The target is the arsenical resistance operon trans-acting repressor ArsD, from Bacillales.

Target sequence: MRKIEIFDPAMCCPTGICGPSIDPELIRISIAVNNLKNKGIDIVRYNLGNEPDAFVANEIIRKLLTEKGPDVLPVVLVDGEVIKEKGYPTNAELAELTGMTEEELSQKPKVRLSLNVKK

Starting binder, a 70-residue minibinder: NHHHSSNLTPAQDAHRIELINFVRLLIRILTRYVRRVAAASSSRMARADIRDDDRRIREVFRMLRRKEAQ

In silico complex, binder last:
Amino acid sequence: MRKIEIFDPAMCCPTGICGPSIDPELIRISIAVNNLKNKGIDIVRYNLGNEPDAFVANEIIRKLLTEKGPDVLPVVLVDGEVIKEKGYPTNAELAELTGMTEEELSQKPKVRLSLNVKK
Amino acid sequence: NHHHSSNLTPAQDAHRIELINFVRLLIRILTRYVRRVAAASSSRMARADIRDDDRRIREVFRMLRRKEAQ
Repeated sequence: MRKIEIFDPAMCCPTGICGPSIDPELIRISIAVNNLKNKGIDIVRYNLGNEPDAFVANEIIRKLLTEKGPDVLPVVLVDGEVIKEKGYPTNAELAELTGMTEEELSQKPKVRLSLNVKK
Repeated sequence: NHHHSSNLTPAQDAHRIELINFVRLLIRILTRYVRRVAAASSSRMARADIRDDDRRIREVFRMLRRKEAQ
């Protein structure tokens, strides 16, 4: 099974919903990752502000941040190899990597996620 | 002047130094991020997010102090 790792920049709101601010790209990737996890795909996001140990432990990520600075994030690894810098994978890319359809990846949860509970 | 002697090979010493320098880089990145958010925003949601990030930055500082003590 392929392992997908997404190294997020420091951000307050990885879901893309932060009070009055809405980031459609963060919402898209949050929905896609949730749907992939629900299907048992080995996918994980690491936020620099929350999981700095993951960044320290990964030699490729250390090199990228040292050479290119924090604007290189987000970085996407598949089985330890960099497939994308400065962006999240698209639903088309995730579909190719995982075998899910783009429709399945964009499937919204039946109830609103913890939008008002967390914020 | 050392609390304990280190018998690391030159390669192990270089790796340890690289990791310490990387943790210092992370602290710089996170400190700059928190300062940018604080300077750019007056919203209550942004301030709550700054408090979360500040806690995480303190965790990174704690890691750095442990690495330097070894």

All structures and effects on binding here are computed predictions, and none has been tested by experiment.

## Trial 1: L19Y, I29M and D49V

Problem: What do L19Y and I29M in the binder's first helix, together with D49V in its second, do to predicted affinity?

Solution: They lower it, so the starting sequence remains the working design. The edits add an aromatic ring, make a branched side chain flexible and remove a negative charge. Neither binder can be placed reliably on the target, so contacts cannot explain the decline, and no single edit can be blamed.

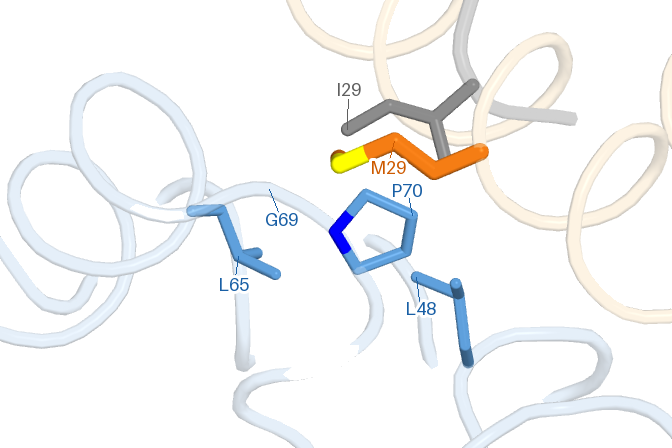
Binder edit I29M, with the old side chain in gray, the new one in orange, and target L48, L65, G69 and P70 in blue. The close-ups each come from a single predicted structure, whose polar contacts are dashed; the text counts only contacts that most of the models share.

## Trial 2: L26S

Problem: If we introduce L26S in the first helix, should we expect the binder to improve?

Solution: No, expect a decline. The binder's placement is uncertain with either residue. Serine is smaller, more polar and less favorable in a helix than leucine, so the cost may lie in lost nonpolar surface or a less stable helix.

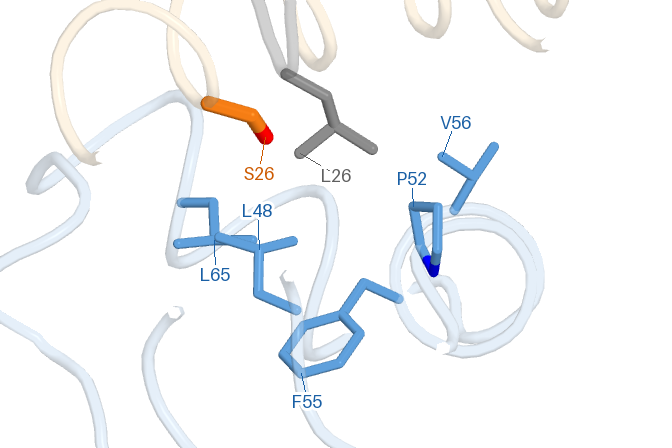
Binder edit L26S, with target L48, P52, F55, V56 and L65.

## Trial 3: F22I

Problem: Does F22I, in the first helix, compromise predicted binding relative to the working design?

Solution: Yes, it does. Isoleucine keeps the position hydrophobic but replaces a flat ring with a shorter, branched side chain. This suggests that hydrophobicity alone is not enough here, although neither model gives dependable contacts.

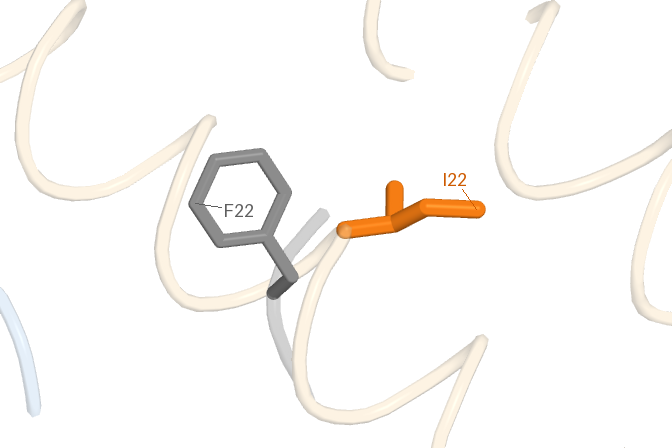
Binder edit F22I, with the old binder laid onto the new pose and no target residue near enough to draw.

## Trial 4: F22E

Problem: What does F22E do to the binder's predicted affinity for the target?

Solution: It lowers it, and the binder keeps F22. Glutamate puts a negative charge where the first helix had a nonpolar ring. Losing that ring may be the cost shared with F22I, but again there is no trustworthy complex to inspect.

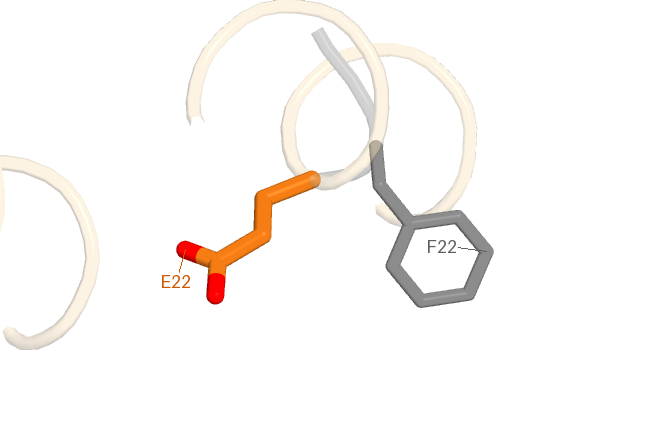
Binder edit F22E, with the old binder superimposed on the new pose and no target residue within drawing range.

## Trial 5: V60L

Problem: If we introduce V60L in the second helix, should we expect the binder to improve?

Solution: Yes, improvement is expected, and V60L enters the working design. With valine the binder has no well-defined placement; with leucine it has one, in which L60 rests against target P52. Leucine reaches farther and suits a helix better than valine, so it may both meet the nonpolar proline ring and steady the second helix.

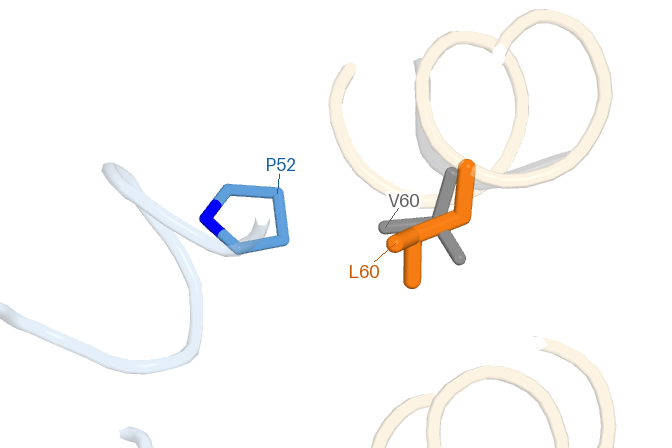
Binder edit V60L, with target P52.

## Trial 6: H15Q

Problem: Does H15Q, in the first helix, compromise predicted binding relative to the working design?

Solution: Yes, it compromises it. Binder H15 only grazes target R62, yet with neutral, polar glutamine in its place the binding arrangement becomes uncertain. So faint a contact does not explain the decline.

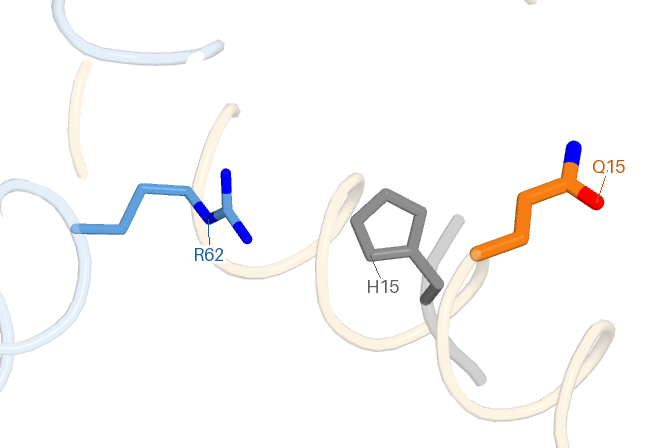
Binder edit H15Q beside target R62, with the variant laid onto the earlier design's pose.

## Trial 7: L60A

Problem: What does L60A, in the second helix, do to predicted affinity?

Solution: It lowers it. Binder L60 lies against target P52, while the alanine variant cannot be positioned with confidence. A lone methyl group probably falls short of the proline, which fits the poorer result with valine as well.

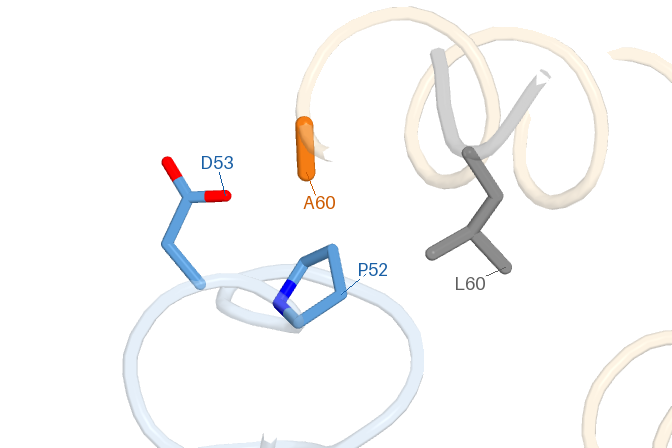
Binder edit L60A near target P52 and D53, with the variant laid onto the earlier design's pose.

## Trial 8: L30R

Problem: Should we expect the binder to improve if we introduce L30R in the first helix?

Solution: No, expect a decline. Binder L30 makes a hydrophobic contact with target L48, and the arginine variant has no reliable docking arrangement. A leucine on the target offers nothing to pair with a positive charge, so this spot likely needs a nonpolar partner.

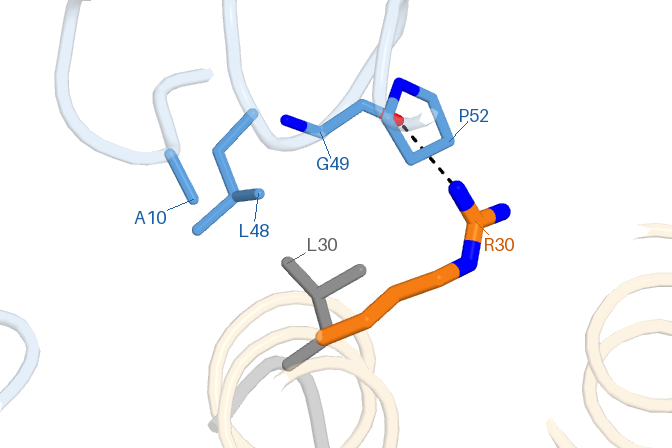
Binder edit L30R, with target A10, L48, G49 and P52.

## Trial 9: L60F

Problem: Does L60F compromise predicted binding relative to the working design?

Solution: Yes, severely. The contact between binder L60 and target P52 gives way to an ill-defined complex. Phenylalanine is also hydrophobic, so its bulk and rigid shape are the likely trouble. With alanine and valine also faring worse, this position appears to favor a side chain of leucine's size.

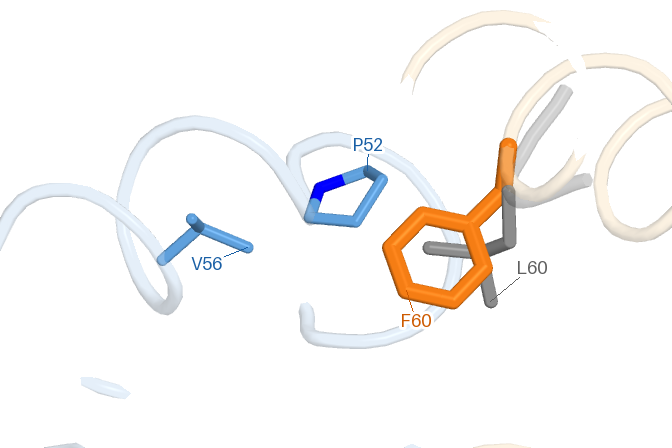
Binder edit L60F near target P52 and V56, with the variant laid onto the earlier design's pose.

## Trial 10: F22W

Problem: What does F22W, in the first helix, do to predicted affinity?

Solution: It lowers it sharply. In the working design, F22 nestles among target F55, V56, R62 and L65, a largely hydrophobic patch to which arginine can contribute its carbon chain. With tryptophan, the binder's position is no longer clear. The larger double ring may not fit the space that phenylalanine fills.

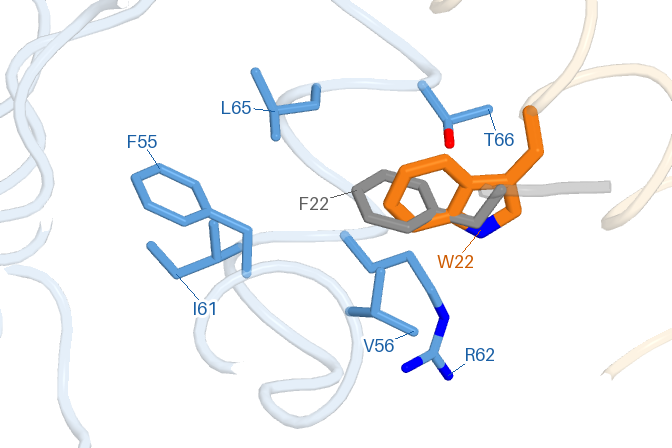
Binder edit F22W, with target F55, V56, I61, R62, L65 and T66.

## Trial 11: F22R, L25Y and R56T

Problem: If we introduce F22R and L25Y in the first helix and R56T in the second, should we expect improvement?

Solution: No, expect a large decline. Before the edits, binder F22 fills its hydrophobic patch, binder L25 leans on target L65 and T66, and binder R56 hydrogen-bonds to the backbone of target G49 and N50. Afterward, no placement is dependable. Charge in the patch, added bulk beside it and threonine's short reach could each contribute, but the trial cannot separate them.

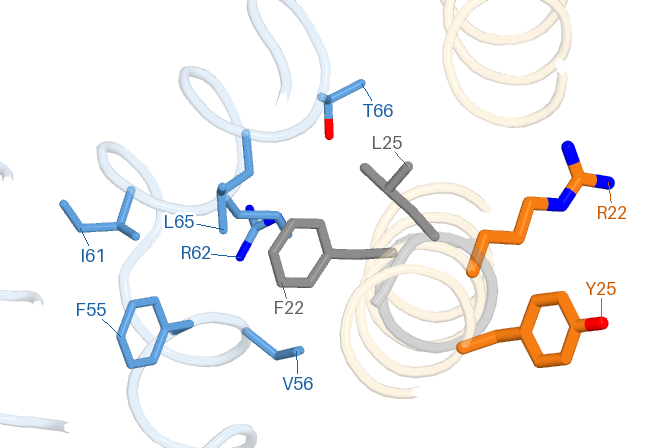
Binder edits F22R and L25Y, with target F55, V56, I61, R62, L65 and T66.

## Trial 12: D49E, D52K and K67L

Problem: Do D49E, D52K and K67L, all in the second helix, compromise predicted binding?

Solution: No, they are a large improvement, and all three join the working design. Binder D52 has no consistent partner, whereas K52 hydrogen-bonds to target N50 and the backbone of target G49. Binder position 49 touches target C12 with either acid, and position 67 has no lasting target contact before or after. Binder R56 also gains a contact with target P52.

Lysine is a long hydrogen-bond donor, which plausibly suits this target loop better than aspartate. Because the edits come together, however, none can take the credit alone.

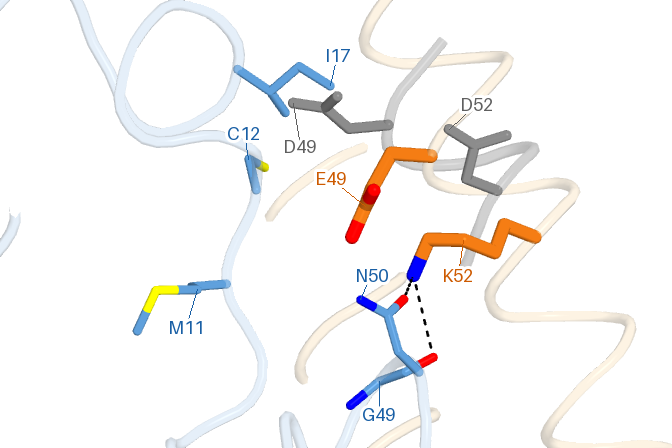
Binder edits D49E and D52K, with target M11, C12, I17, G49 and N50.

## Trial 13: E18Y

Problem: What does E18Y, in the first helix, do to predicted affinity?

Solution: It lowers it greatly. Binder E18 forms a salt bridge with target R62. Tyrosine still lies against that arginine but has no negative charge to pair with it, suggesting that the charge matters more here than contact alone.

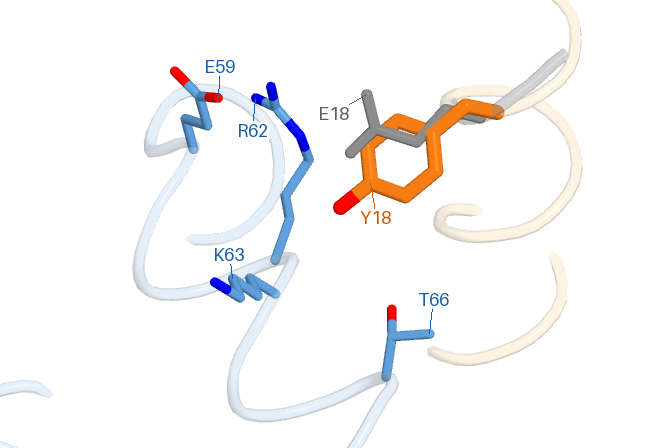
Binder edit E18Y, with target E59, R62, K63 and T66.

## Trial 14: F22Q

Problem: If we introduce F22Q, should we expect the binder to improve?

Solution: No, expect a steep decline. The binder sits differently on the target: F22 contacts target F55, V56, R62 and L65, but Q22 meets target A10, L48 and P70. A polar amide is probably a poor substitute in the original patch, and the shift suggests that phenylalanine helps set the binder's orientation.

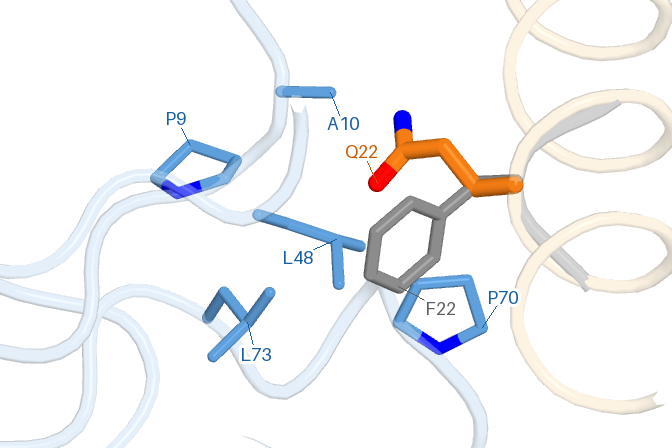
Binder edit F22Q near target P9, A10, L48, P70 and L73, with the old binder laid onto the new pose.

## Trial 15: H15E

Problem: Does H15E, in the first helix, compromise predicted binding relative to the working design?

Solution: No, it roughly matches it, and the working design keeps H15. Glutamate could in principle pair with target R62, but in the model it only brushes that residue, as histidine does. The position may be too peripheral for the added charge to help.

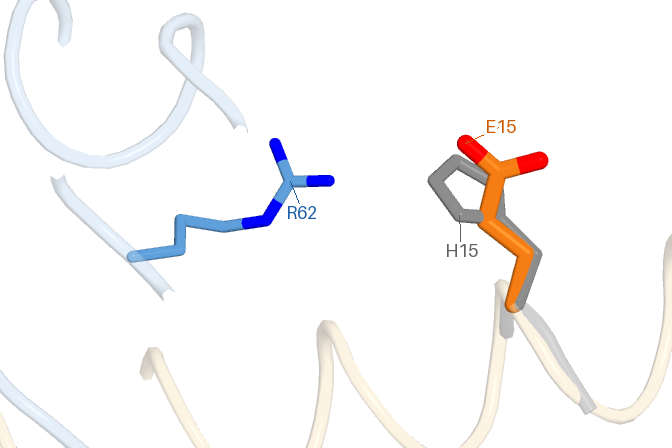
Binder edit H15E, with target R62.

## Trial 16: D53V

Problem: What does D53V, in the second helix, do to predicted affinity?

Solution: It raises it, and D53V is carried forward. Both side chains make only glancing contact with target G49, so the contacts do not explain the gain. One possibility is that valine avoids the cost of holding an unpaired negative charge near the target's backbone.

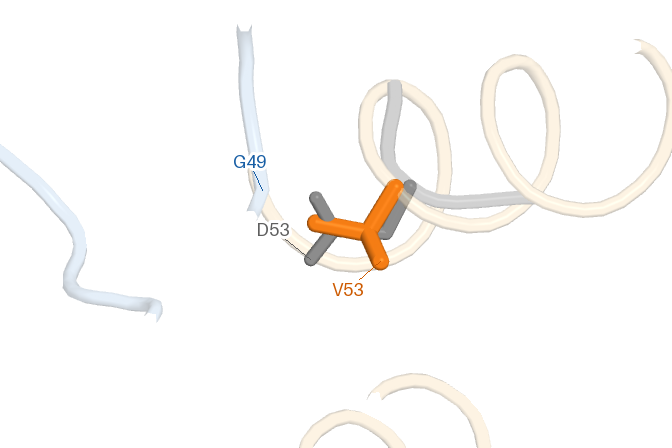
Binder edit D53V, with target G49.

## Trial 17: L26Y, Y33H and E49R

Problem: Should we expect improvement from L26Y and Y33H in the first helix, combined with E49R in the second?

Solution: No, expect no meaningful change; the working design stays as it is. Binder Y26 keeps leucine's contact with target L48, adds a hydrogen bond to its backbone and reaches target P52, F55 and V56. Binder Y33 lies against target A10 and M11 and hydrogen-bonds to the C12 backbone, while the smaller H33 touches target A10 and bonds to its backbone. E49R trades contact with target C12 for hydrogen bonds to target N47, N50 and the M11 backbone.

Elsewhere, binder L25 gains contact with target T66, but binder F22 loses target F55 and binder K52 loses its hydrogen bond to target N50. Gains and losses may cancel, and each edit's own effect remains unknown.

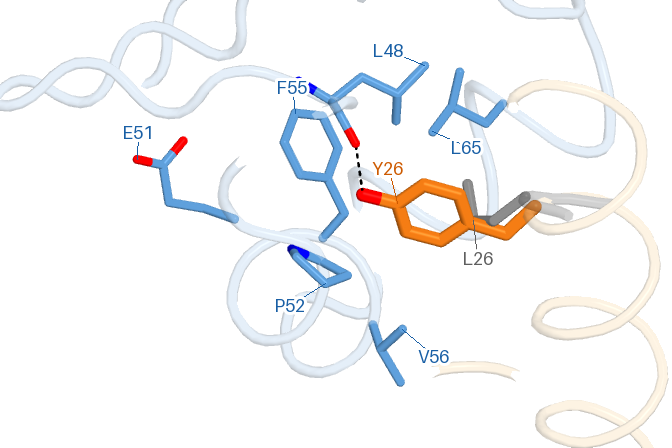
Binder edit L26Y, with target L48, E51, P52, F55, V56 and L65.

## Trial 18: H15D

Problem: Does H15D compromise predicted binding relative to the working design?

Solution: No, it comes out about level, and the edit is not kept. Histidine's marginal contact with target R62 disappears, and aspartate finds no regular partner. That contact therefore seems dispensable, which leaves the decline with H15Q unexplained.

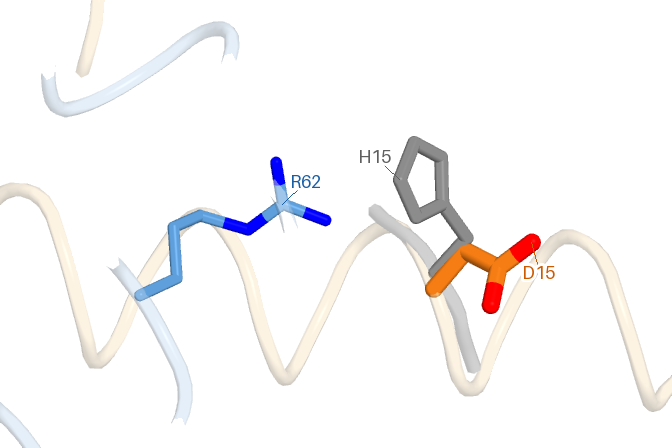
Binder edit H15D, with target R62.

## What the target wants from a binder

The best design overall carries D49E, D52K, D53V, V60L and K67L. It is predicted to bind far better than the start, with a confidently modelled interface.

Final sequence: NHHHSSNLTPAQDAHRIELINFVRLLIRILTRYVRRVAAASSSRMARAEIRKVDRRIRELFRMLRRLEAQ

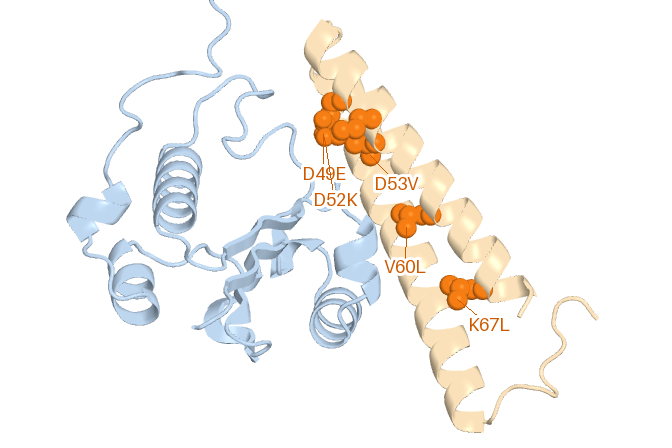
The whole final complex, with the target in pale blue, the binder in pale orange and side chains that differ from the start as orange spheres.

On the binder's first helix, the predictions favor phenylalanine at position 22, against target F55, V56, R62 and L65, and glutamate at 18 to pair with target R62. Nonpolar side chains complete this face: binder L19 meets target R62, V23 meets target V56, L25 meets target L65, L26 and L30 meet target L48, and I29 meets target P70. Binder Y33 combines ring contacts to target A10 and M11 with a hydrogen bond to the target's C12 backbone.

On the second helix, they favor leucine at 60 against target P52, long hydrogen-bond donors at 52 and 56 facing target N50, and valine over aspartate at 53. Support for the two donors comes only from contacts and combined edits. Binder M45, E49 and M63 extend the interface to target C18, C12 and V56, respectively.

The predictions argue against replacing binder F22, even with hydrophobic isoleucine or tryptophan, against shrinking or enlarging L60, and against giving up the E18 salt bridge. They also disfavor serine at binder position 26 and arginine at 30. Binder position 15 accepts either acidic residue without benefit, but fares worse with glutamine.